# Trials of a minibinder against a Lachnospiraceae cupin

The target was a cupin from Lachnospiraceae.

Target sequence: MKKYSWDGKKGFGVFEESGQWRIAHHVYEETVNGMAAAGTWGIHRDSDEVFVLIRGSAALAVKGAEEDGRMSVFQLEKKQIYMVEAGEPHILILKEDTEVLVIENRNMDNSVKFAAQPEEKEKIETFMKGDIVA

Starting binder sequence: SNEDIKAVLDELIPLIMELVKNLSKEETAEIIVKKIEEKGKEYGFSKAEIRELKALARYLIDRLIKEGPDNVDVDVKYNEDDGVMDLSVTPK

The two are predicted to dock like this:
Amino acid sequence: MKKYSWDGKKGFGVFEESGQWRIAHHVYEETVNGMAAAGTWGIHRDSDEVFVLIRGSAALAVKGAEEDGRMSVFQLEKKQIYMVEAGEPHILILKEDTEVLVIENRNMDNSVKFAAQPEEKEKIETFMKGDIVA
Amino acid sequence: SNEDIKAVLDELIPLIMELVKNLSKEETAEIIVKKIEEKGKEYGFSKAEIRELKALARYLIDRLIKEGPDNVDVDVKYNEDDGVMDLSVTPK
Repeated sequence: MKKYSWDGKKGFGVFEESGQWRIAHHVYEETVNGMAAAGTWGIHRDSDEVFVLIRGSAALAVKGAEEDGRMSVFQLEKKQIYMVEAGEPHILILKEDTEVLVIENRNMDNSVKFAAQPEEKEKIETFMKGDIVA
Repeated sequence: SNEDIKAVLDELIPLIMELVKNLSKEETAEIIVKKIEEKGKEYGFSKAEIRELKALARYLIDRLIKEGPDNVDVDVKYNEDDGVMDLSVTPK
């Protein structure tokens, strides 16, 4: 049995790698996972990515390839598990004092990035301002 | 594979640039999505790879219609050191 604790390190980090998967985390850092970093869609070709809100407030934006590329923004809720599928464009956005657990493949090197459009950034920003849950 | 995905993108980019000159966003997307599905069968692409190509294609269609295909450069860069593929559309 192993136990891991958040040590206050900001941004993205890895608690442990186990076989083909890893336990990782996001801790709020504006330039890494805050609104300032919400300008680039990411795709992980080879891994699903699981997010669980531990503390604070965060949102997840996704784009549907099958639904005319329509963007959706979700607030992460306590006791919910969110999975971004392999090939699915996404952006994770944290507010201050926020911690998110991440479960994913050990190797996440095979990724694709492309810019968010101004109207997409505006939609995310509006969502984050209007949807304040502590 | 990254090489196969890039090969398909390199084929799709000039096709998208030509289609957006005369067709709507929706008409272009319909043709390109069908082409991606055909390429997916040809290359044996996974569900995730098909989803990726569709997302990238829709991004390109939106940008090229908005900016005009003659006003931008489309670039696909692959960095083997970190495994990141970056698709960019920049003004000329």

Every structure and binding effect described here was computed, and none was measured.

## Trial 1: M85Y

Honestly, the M85Y mutant looked like a step backward in the predictions. Met85, on the binder's second strand, had made backbone hydrogen bonds to target Ser111 and Lys113 while its side chain rested on Val112. With tyrosine, no reliable complex emerged. Tyrosine offers the same backbone groups, so its rigid, bulky ring may have fitted poorly where flexible methionine could adapt. The starting design remained the incumbent, the best so far.

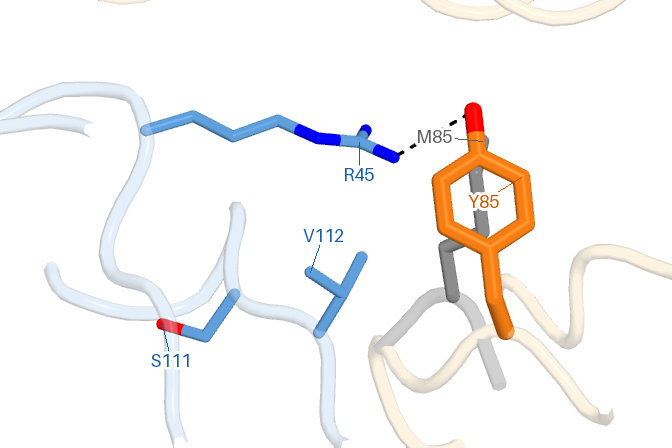
M85Y near target Arg45, Ser111 and Val112, with the old side chain gray, the new one orange and target residues blue. These views use one predicted model apiece and draw its polar contacts as dashes; the description keeps to bonds found in a majority of the models.

## Trial 2: I5F, K25A and R58Y

With I5F, K25A and R58Y, predicted binding dropped steeply. Binder Ile5, in the first helix, had grazed target Arg45, and Lys25, in the second, had no lasting contact. Arg58, in the third, had hydrogen-bonded to the backbone of target Ala65 and leaned on Asp68. The variant could not be placed with confidence, and this trial alone could not show which replacement was responsible. None was kept.

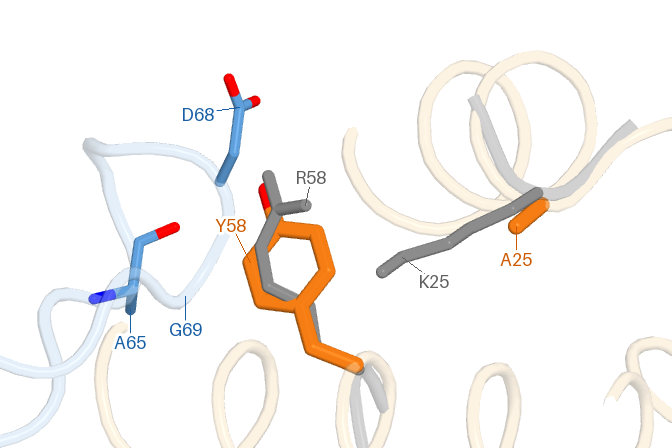
R58Y and K25A laid onto the earlier design's pose, with target Ala65, Asp68 and Gly69.

## Trial 3: E52V, K54H and L56R

Our calculations indicated that E52V, K54H and L56R together strongly disfavored complex formation. All three lay in the binder's third helix. Glu52 had formed a salt bridge with target Arg45 and touched Ile43 and Val112, Lys54 had met target Ala65 and Glu66, and Leu56 had sat against target Val112 and Phe114.

No dependable binding arrangement was found. Putting charged arginine against a hydrophobic patch was a plausible cause, though the lost ion pairs could also have contributed. The incumbent stayed.

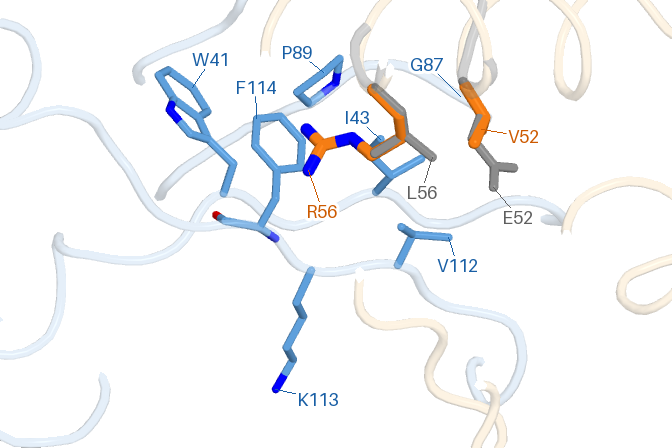
L56R and E52V laid onto the earlier design's pose, with target residues including Ile43, Val112 and Phe114.

## Trial 4: E49V and E52A

We scored E49V with E52A, and the predicted verdict was neutral. In the binder's third helix, Val49 gave up the contact Glu49 had made with target Arg45. Ala52 still touched target Ile43 but lost Val112 and the salt bridge to Arg45. Elsewhere, binder Asp62 gained a hydrogen bond to target Gln117 while nearing the like-charged Glu119.

The salt bridge was apparently dispensable here, perhaps because exposed ion pairs compete with water and often yield little net benefit. The incumbent was retained.

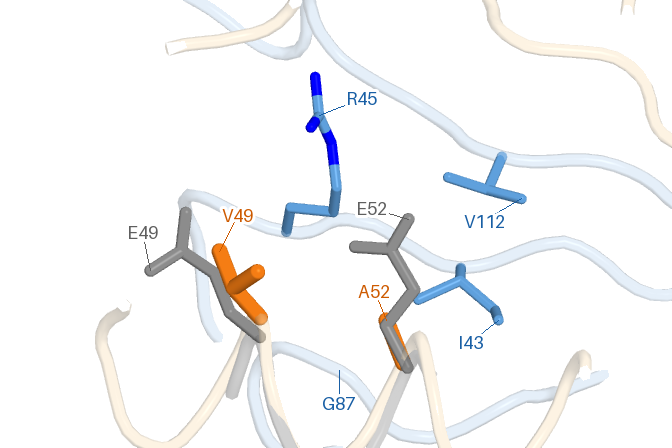
E52A and E49V with target Ile43, Arg45, Gly87 and Val112.

## Trial 5: R58Y

The R58Y mutant was expected to bind more avidly than the incumbent. Binder Tyr58 gave up arginine's hydrogen bond to the backbone of target Ala65, kept the contact with Asp68 and added one with Gly69. Glycine leaves the backbone exposed, which probably gave the flat ring a good surface to lie on.

R58Y was carried forward. Its success alone suggested that the loss in trial 2 came from I5F, K25A or the combination.

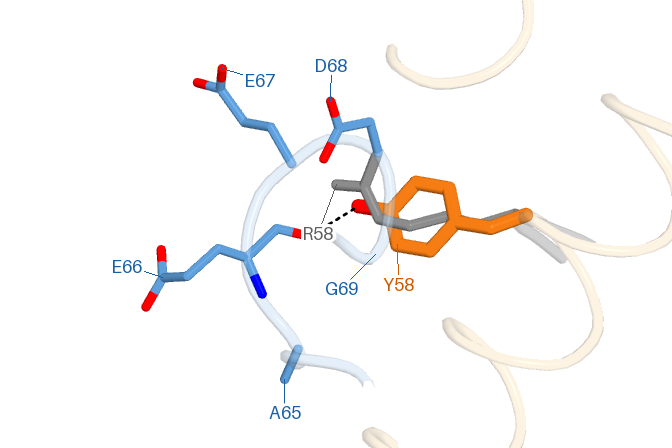
R58Y beside the target loop from Ala65 to Gly69.

## Trial 6: D86T

The D86T mutant looked like an improvement in the calculations. Position 86, on the binder's second strand, only brushed target Lys113 before and after, so the contacts did not explain the gain. Threonine favors strands much more than aspartate does and may have steadied the segment that paired with the target. D86T joined the incumbent.

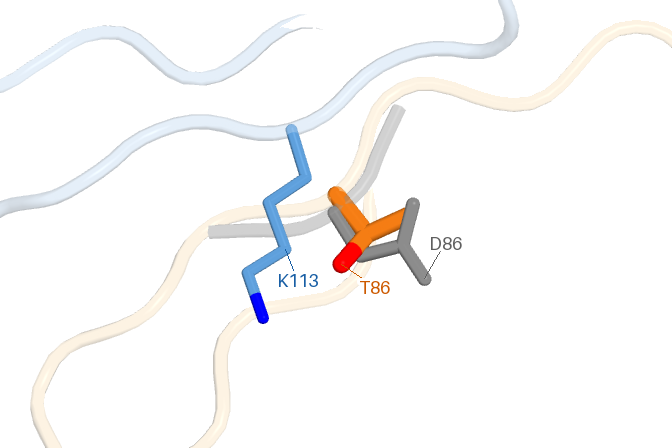
D86T beside target Lys113.

## Trial 7: N2D and G83K

Modelled binding rose with N2D and G83K. In the binder's first helix, Asn2 had hydrogen-bonded to target Arg45 and Asn110, whereas Asp2 formed a salt bridge with Arg45 and rested against Asn110. On the second strand, Lys83 preserved glycine's backbone hydrogen bond to target Asn110 and added contact with Asp109.

Each replacement put a charge near an opposite one on the target, a plausible benefit, though their shares could not be separated. Both were kept.

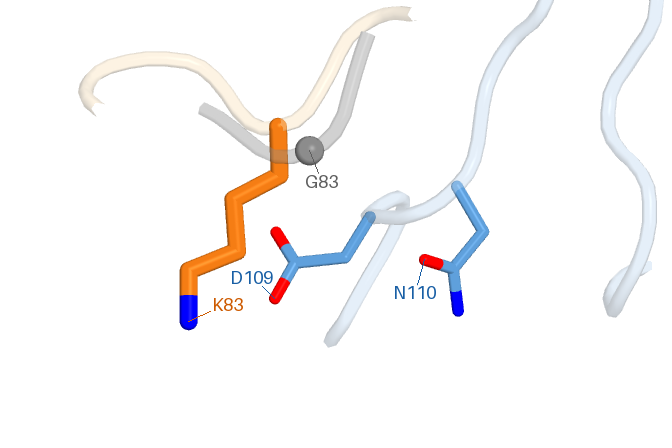
G83K with target Asp109 and Asn110.

## Trial 8: E49R, R51P and E52K

By our calculations, E49R, R51P and E52K weighed heavily against complex formation, and no trustworthy pose remained. Binder Glu49 and Glu52 had both met target Arg45, so the new positive charges probably faced repulsion. Binder Arg51 had formed a salt bridge with target Glu85 and lain against Ala65, Gly87 and Glu88. Proline could not supply that charge and, lacking a backbone amide hydrogen, may also have bent the third helix. All three were discarded.

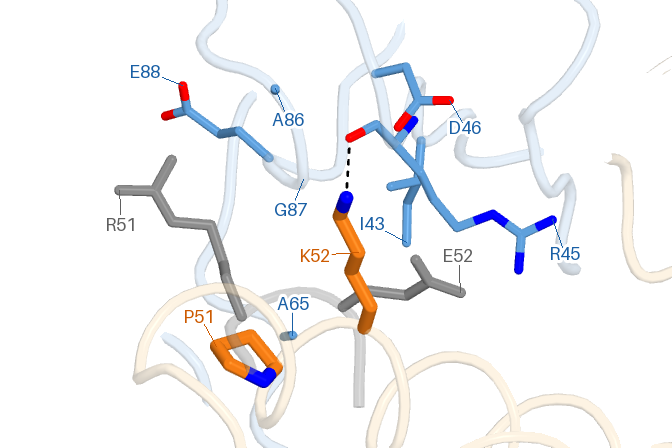
R51P and E52K with target residues including Ile43, Arg45, Gly87 and Glu88.

## Trial 9: R51N and E52D

For R51N with E52D, the computed verdict was a large loss. Binder Arg51 and Glu52 had paired with target Glu85 and Arg45, respectively, but the variant gave no convincing complex. Both new side chains were shorter and less suited to a helix, and asparagine was uncharged. Since position 52 had accepted alanine in trial 4, suspicion fell on losing Arg51 or weakening the helix, though neither was tested alone. The incumbent stood.

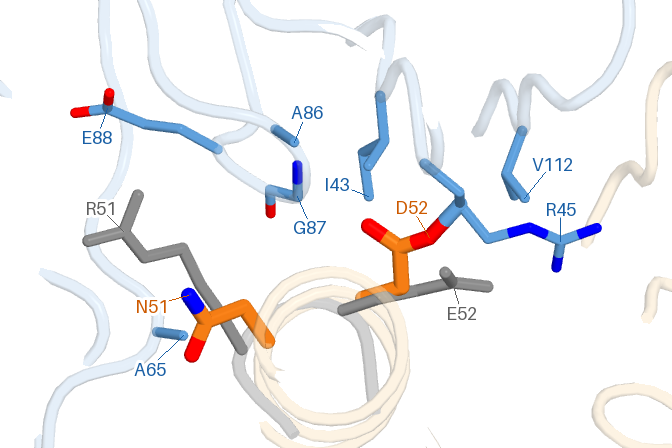
E52D and R51N with target residues including Ile43, Arg45, Gly87 and Glu88.

## Trial 10: I5R and Y59F

The mutant carrying I5R and Y59F was predicted to bind more tightly than the incumbent. In the binder's third helix, Phe59 lay against target Phe114 as tyrosine had, and shedding the hydroxyl may have suited that nonpolar neighbor. Binder Arg5 kept isoleucine's contact with target Arg45 but brought like charges together.

Elsewhere, binder Asp2 gained a hydrogen bond to target Asn110, binder Glu52 settled against target Arg45, and binder Val84 left target Ser111. The source of the gain was uncertain, and both replacements went forward.

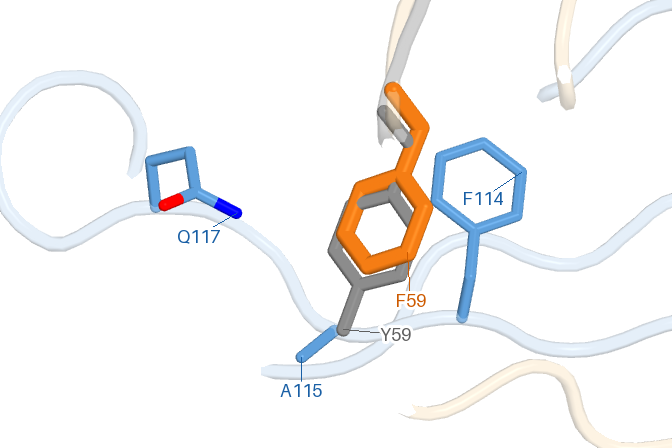
Y59F with target Phe114, Ala115 and Gln117.

## Trial 11: K66L, V84I and M85I

Frankly, K66L with V84I and M85I looked like a long step backward in the modelling, which settled on no credible complex. Leucine could not reproduce the salt bridge from binder Lys66 to target Glu119. On the binder's second strand, Val84 had touched target Lys113, and Met85 had rested on Val112 while bonding to the backbone on either side. As with tyrosine earlier, branched isoleucine may have fitted position 85 poorly, but the other replacements clouded that inference. None was adopted.

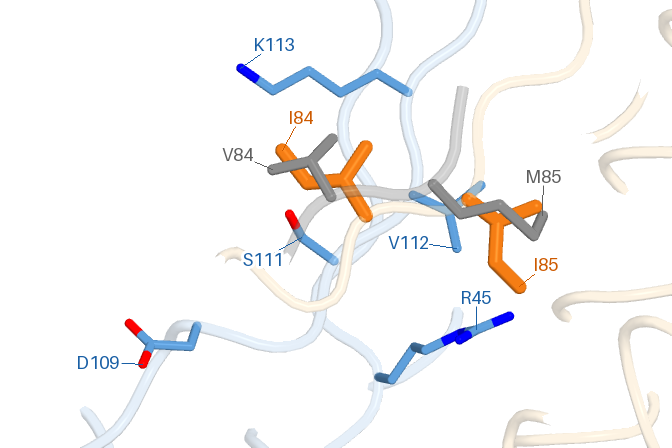
M85I and V84I laid onto the earlier design's pose, with target residues including Ser111, Val112 and Lys113.

## Trial 12: E52T, R63P and K66R

Given E52T, R63P and K66R, computed binding fell. In the binder's third helix, Thr52 touched target Ile43 instead of Arg45 and Val112. Pro63 lost arginine's contact with target Gln117, and Arg66 merely skimmed Gln117 in place of lysine's salt bridge to Glu119.

Binder Asp2 also lost its bonds to target Arg45 and Asn110. New salt bridges from binder Arg5, Glu49 and Arg51 to target Asp46, Arg45 and Glu88, respectively, did not compensate. Proline and threonine may have unsettled the helix. The incumbent was unchanged.

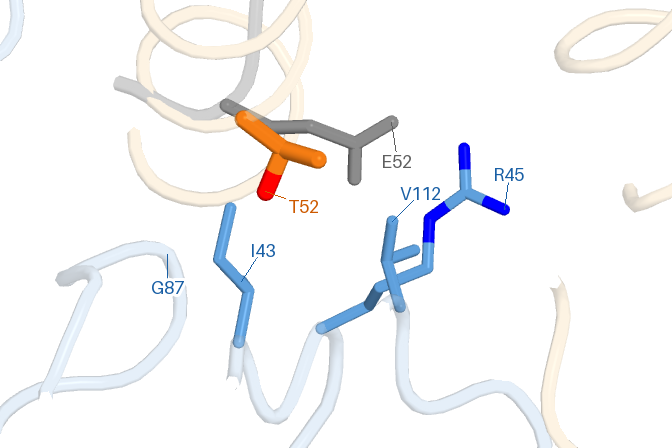
E52T with target Ile43, Arg45, Gly87 and Val112.

## Trial 13: R63E and K66R

Our calculations found R63E with K66R roughly neutral toward complex formation. Binder Glu63 added a hydrogen bond to the existing contact with target Gln117. Binder Arg66 maintained the salt bridge to target Glu119, hydrogen-bonded to Gln117 and touched Pro118. Nearby, binder Phe59 reached target Ala115, and binder Asp62 met target Gln117 and moved clear of Glu119.

The richer network brought no predicted advantage, perhaps because these polar groups were equally well served by water. Neither replacement was kept.

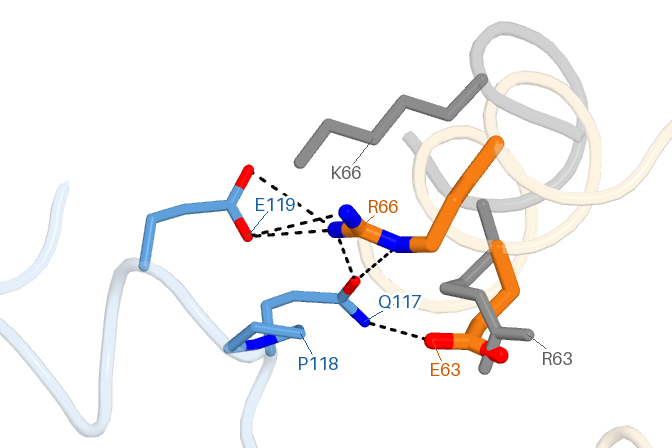
K66R and R63E with target Gln117, Pro118 and Glu119.

## Trial 14: K25R, R63E and I65L

We scored K25R, R63E and I65L together, and the predicted verdict was a gain. Where binder Lys25 had made no stable contact, Arg25 hydrogen-bonded to the backbone of target Asp68, despite approaching positively charged Arg70. Binder Glu63 again hydrogen-bonded to target Gln117. Position 65 stayed off the target, although leucine may have stabilized the third helix.

Binder Asp2 lost its salt bridge to target Arg45, and binder Arg5 stopped packing there, while binder Asp62 escaped the like charge of target Glu119. Trial 13 hinted that R63E contributed little, but no replacement was isolated. All three entered the incumbent.

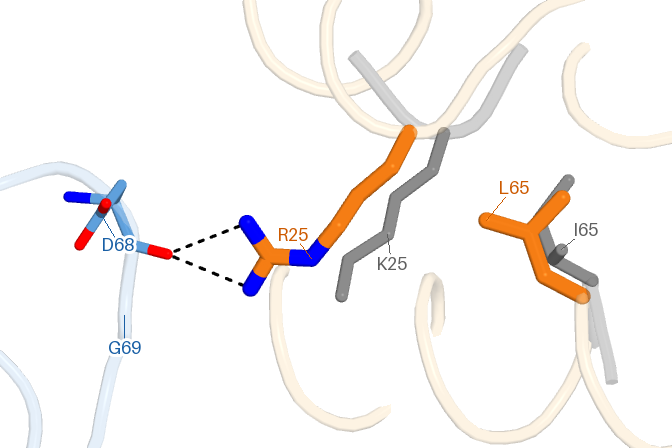
K25R and I65L with target Asp68 and Gly69.

## Trial 15: K66R

The K66R mutant was expected to bind about as well as the incumbent. Binder Lys66 had only glanced off target Pro118 and Glu119 in this design, and Arg66 rested more fully on Pro118. Either long, positive side chain seemed adequate beside this acidic edge of the target. Lysine stayed.

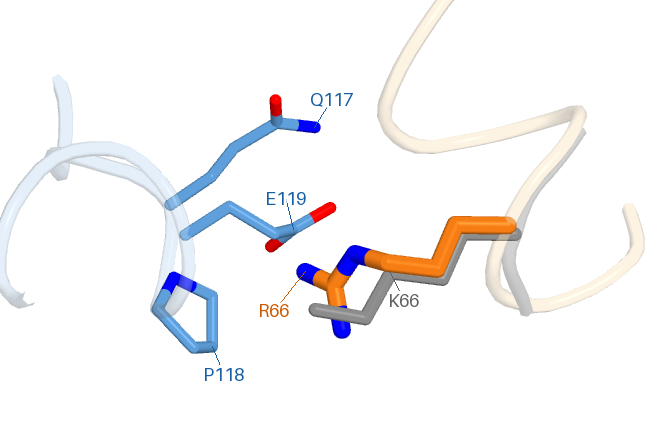
K66R with target Gln117, Pro118 and Glu119.

## Trial 16: R5I and D82K

The R5I and D82K mutant looked like a step forward in the predictions. Restoring binder Ile5 removed a positive charge beside target Arg45, and binder Asp2 regained its salt bridge to that residue. In a binder loop, Asp82 had made no regular contact, while Lys82 lightly touched target Asp109.

Better charge matching at both sites may explain the gain, though neither replacement was tried alone. The result also hinted that Y59F had been the useful half of trial 10. Both replacements were kept.

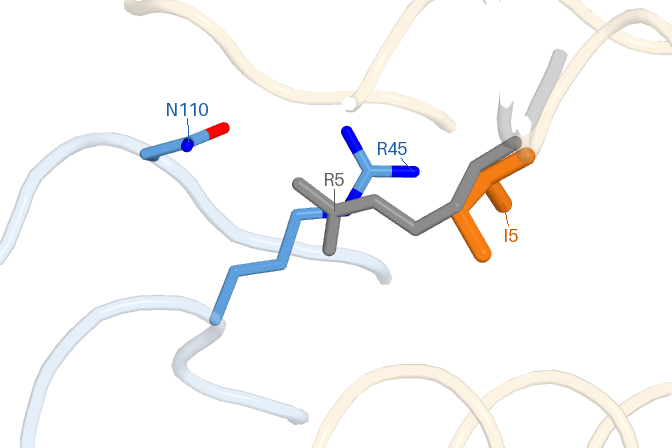
R5I with target Arg45 and Asn110.

## The resulting design

The design from trial 16 was the best overall, with a confidently modelled interface and far better predicted binding than the start. It carried N2D, K25R, R58Y, Y59F, R63E, I65L, D82K, G83K and D86T.

Final binder sequence: SDEDIKAVLDELIPLIMELVKNLSREETAEIIVKKIEEKGKEYGFSKAEIRELKALAYFLIDELLKEGPDNVDVDVKYNEDKKVMTLSVTPK

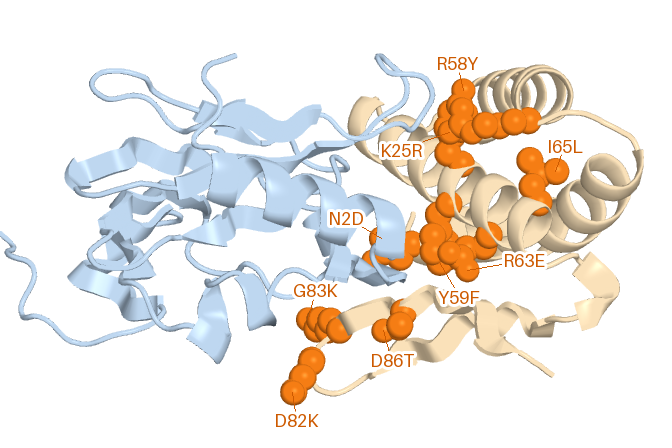
The whole final complex, with the target pale blue, the binder pale orange and side chains that differ from the start as orange spheres.

## What the predictions favored against this target

The predictions favored a binder strand whose positions 83, 85 and 87 paired with the backbone of target Ser111 and Lys113, with flexible methionine at 85 and threonine at 86. On the binder's third helix, they favored nonpolar Leu56 and Phe59 against target Phe114, small Ala48 and Ala55 against target Ala86 and Pro89, and aromatic Tyr58 over target Asp68 and Gly69.

Around that core, the preferred designs placed binder Asp2 and Glu52 near target Arg45, binder Arg51 against target Glu85, and binder Lys82 and Lys83 near target Asp109. Binder Arg25 and Glu63 supplied hydrogen bonds to target Asp68 and Gln117. Most of this support came from grouped replacements. Position 52 also tolerated alanine alongside E49V, and position 66 took lysine or arginine.

The predictions argued against tyrosine at binder position 85. Less certainly, they argued against isoleucine there, proline in the third helix, charge at position 56, losing Arg51, and added positive charge facing target Arg45.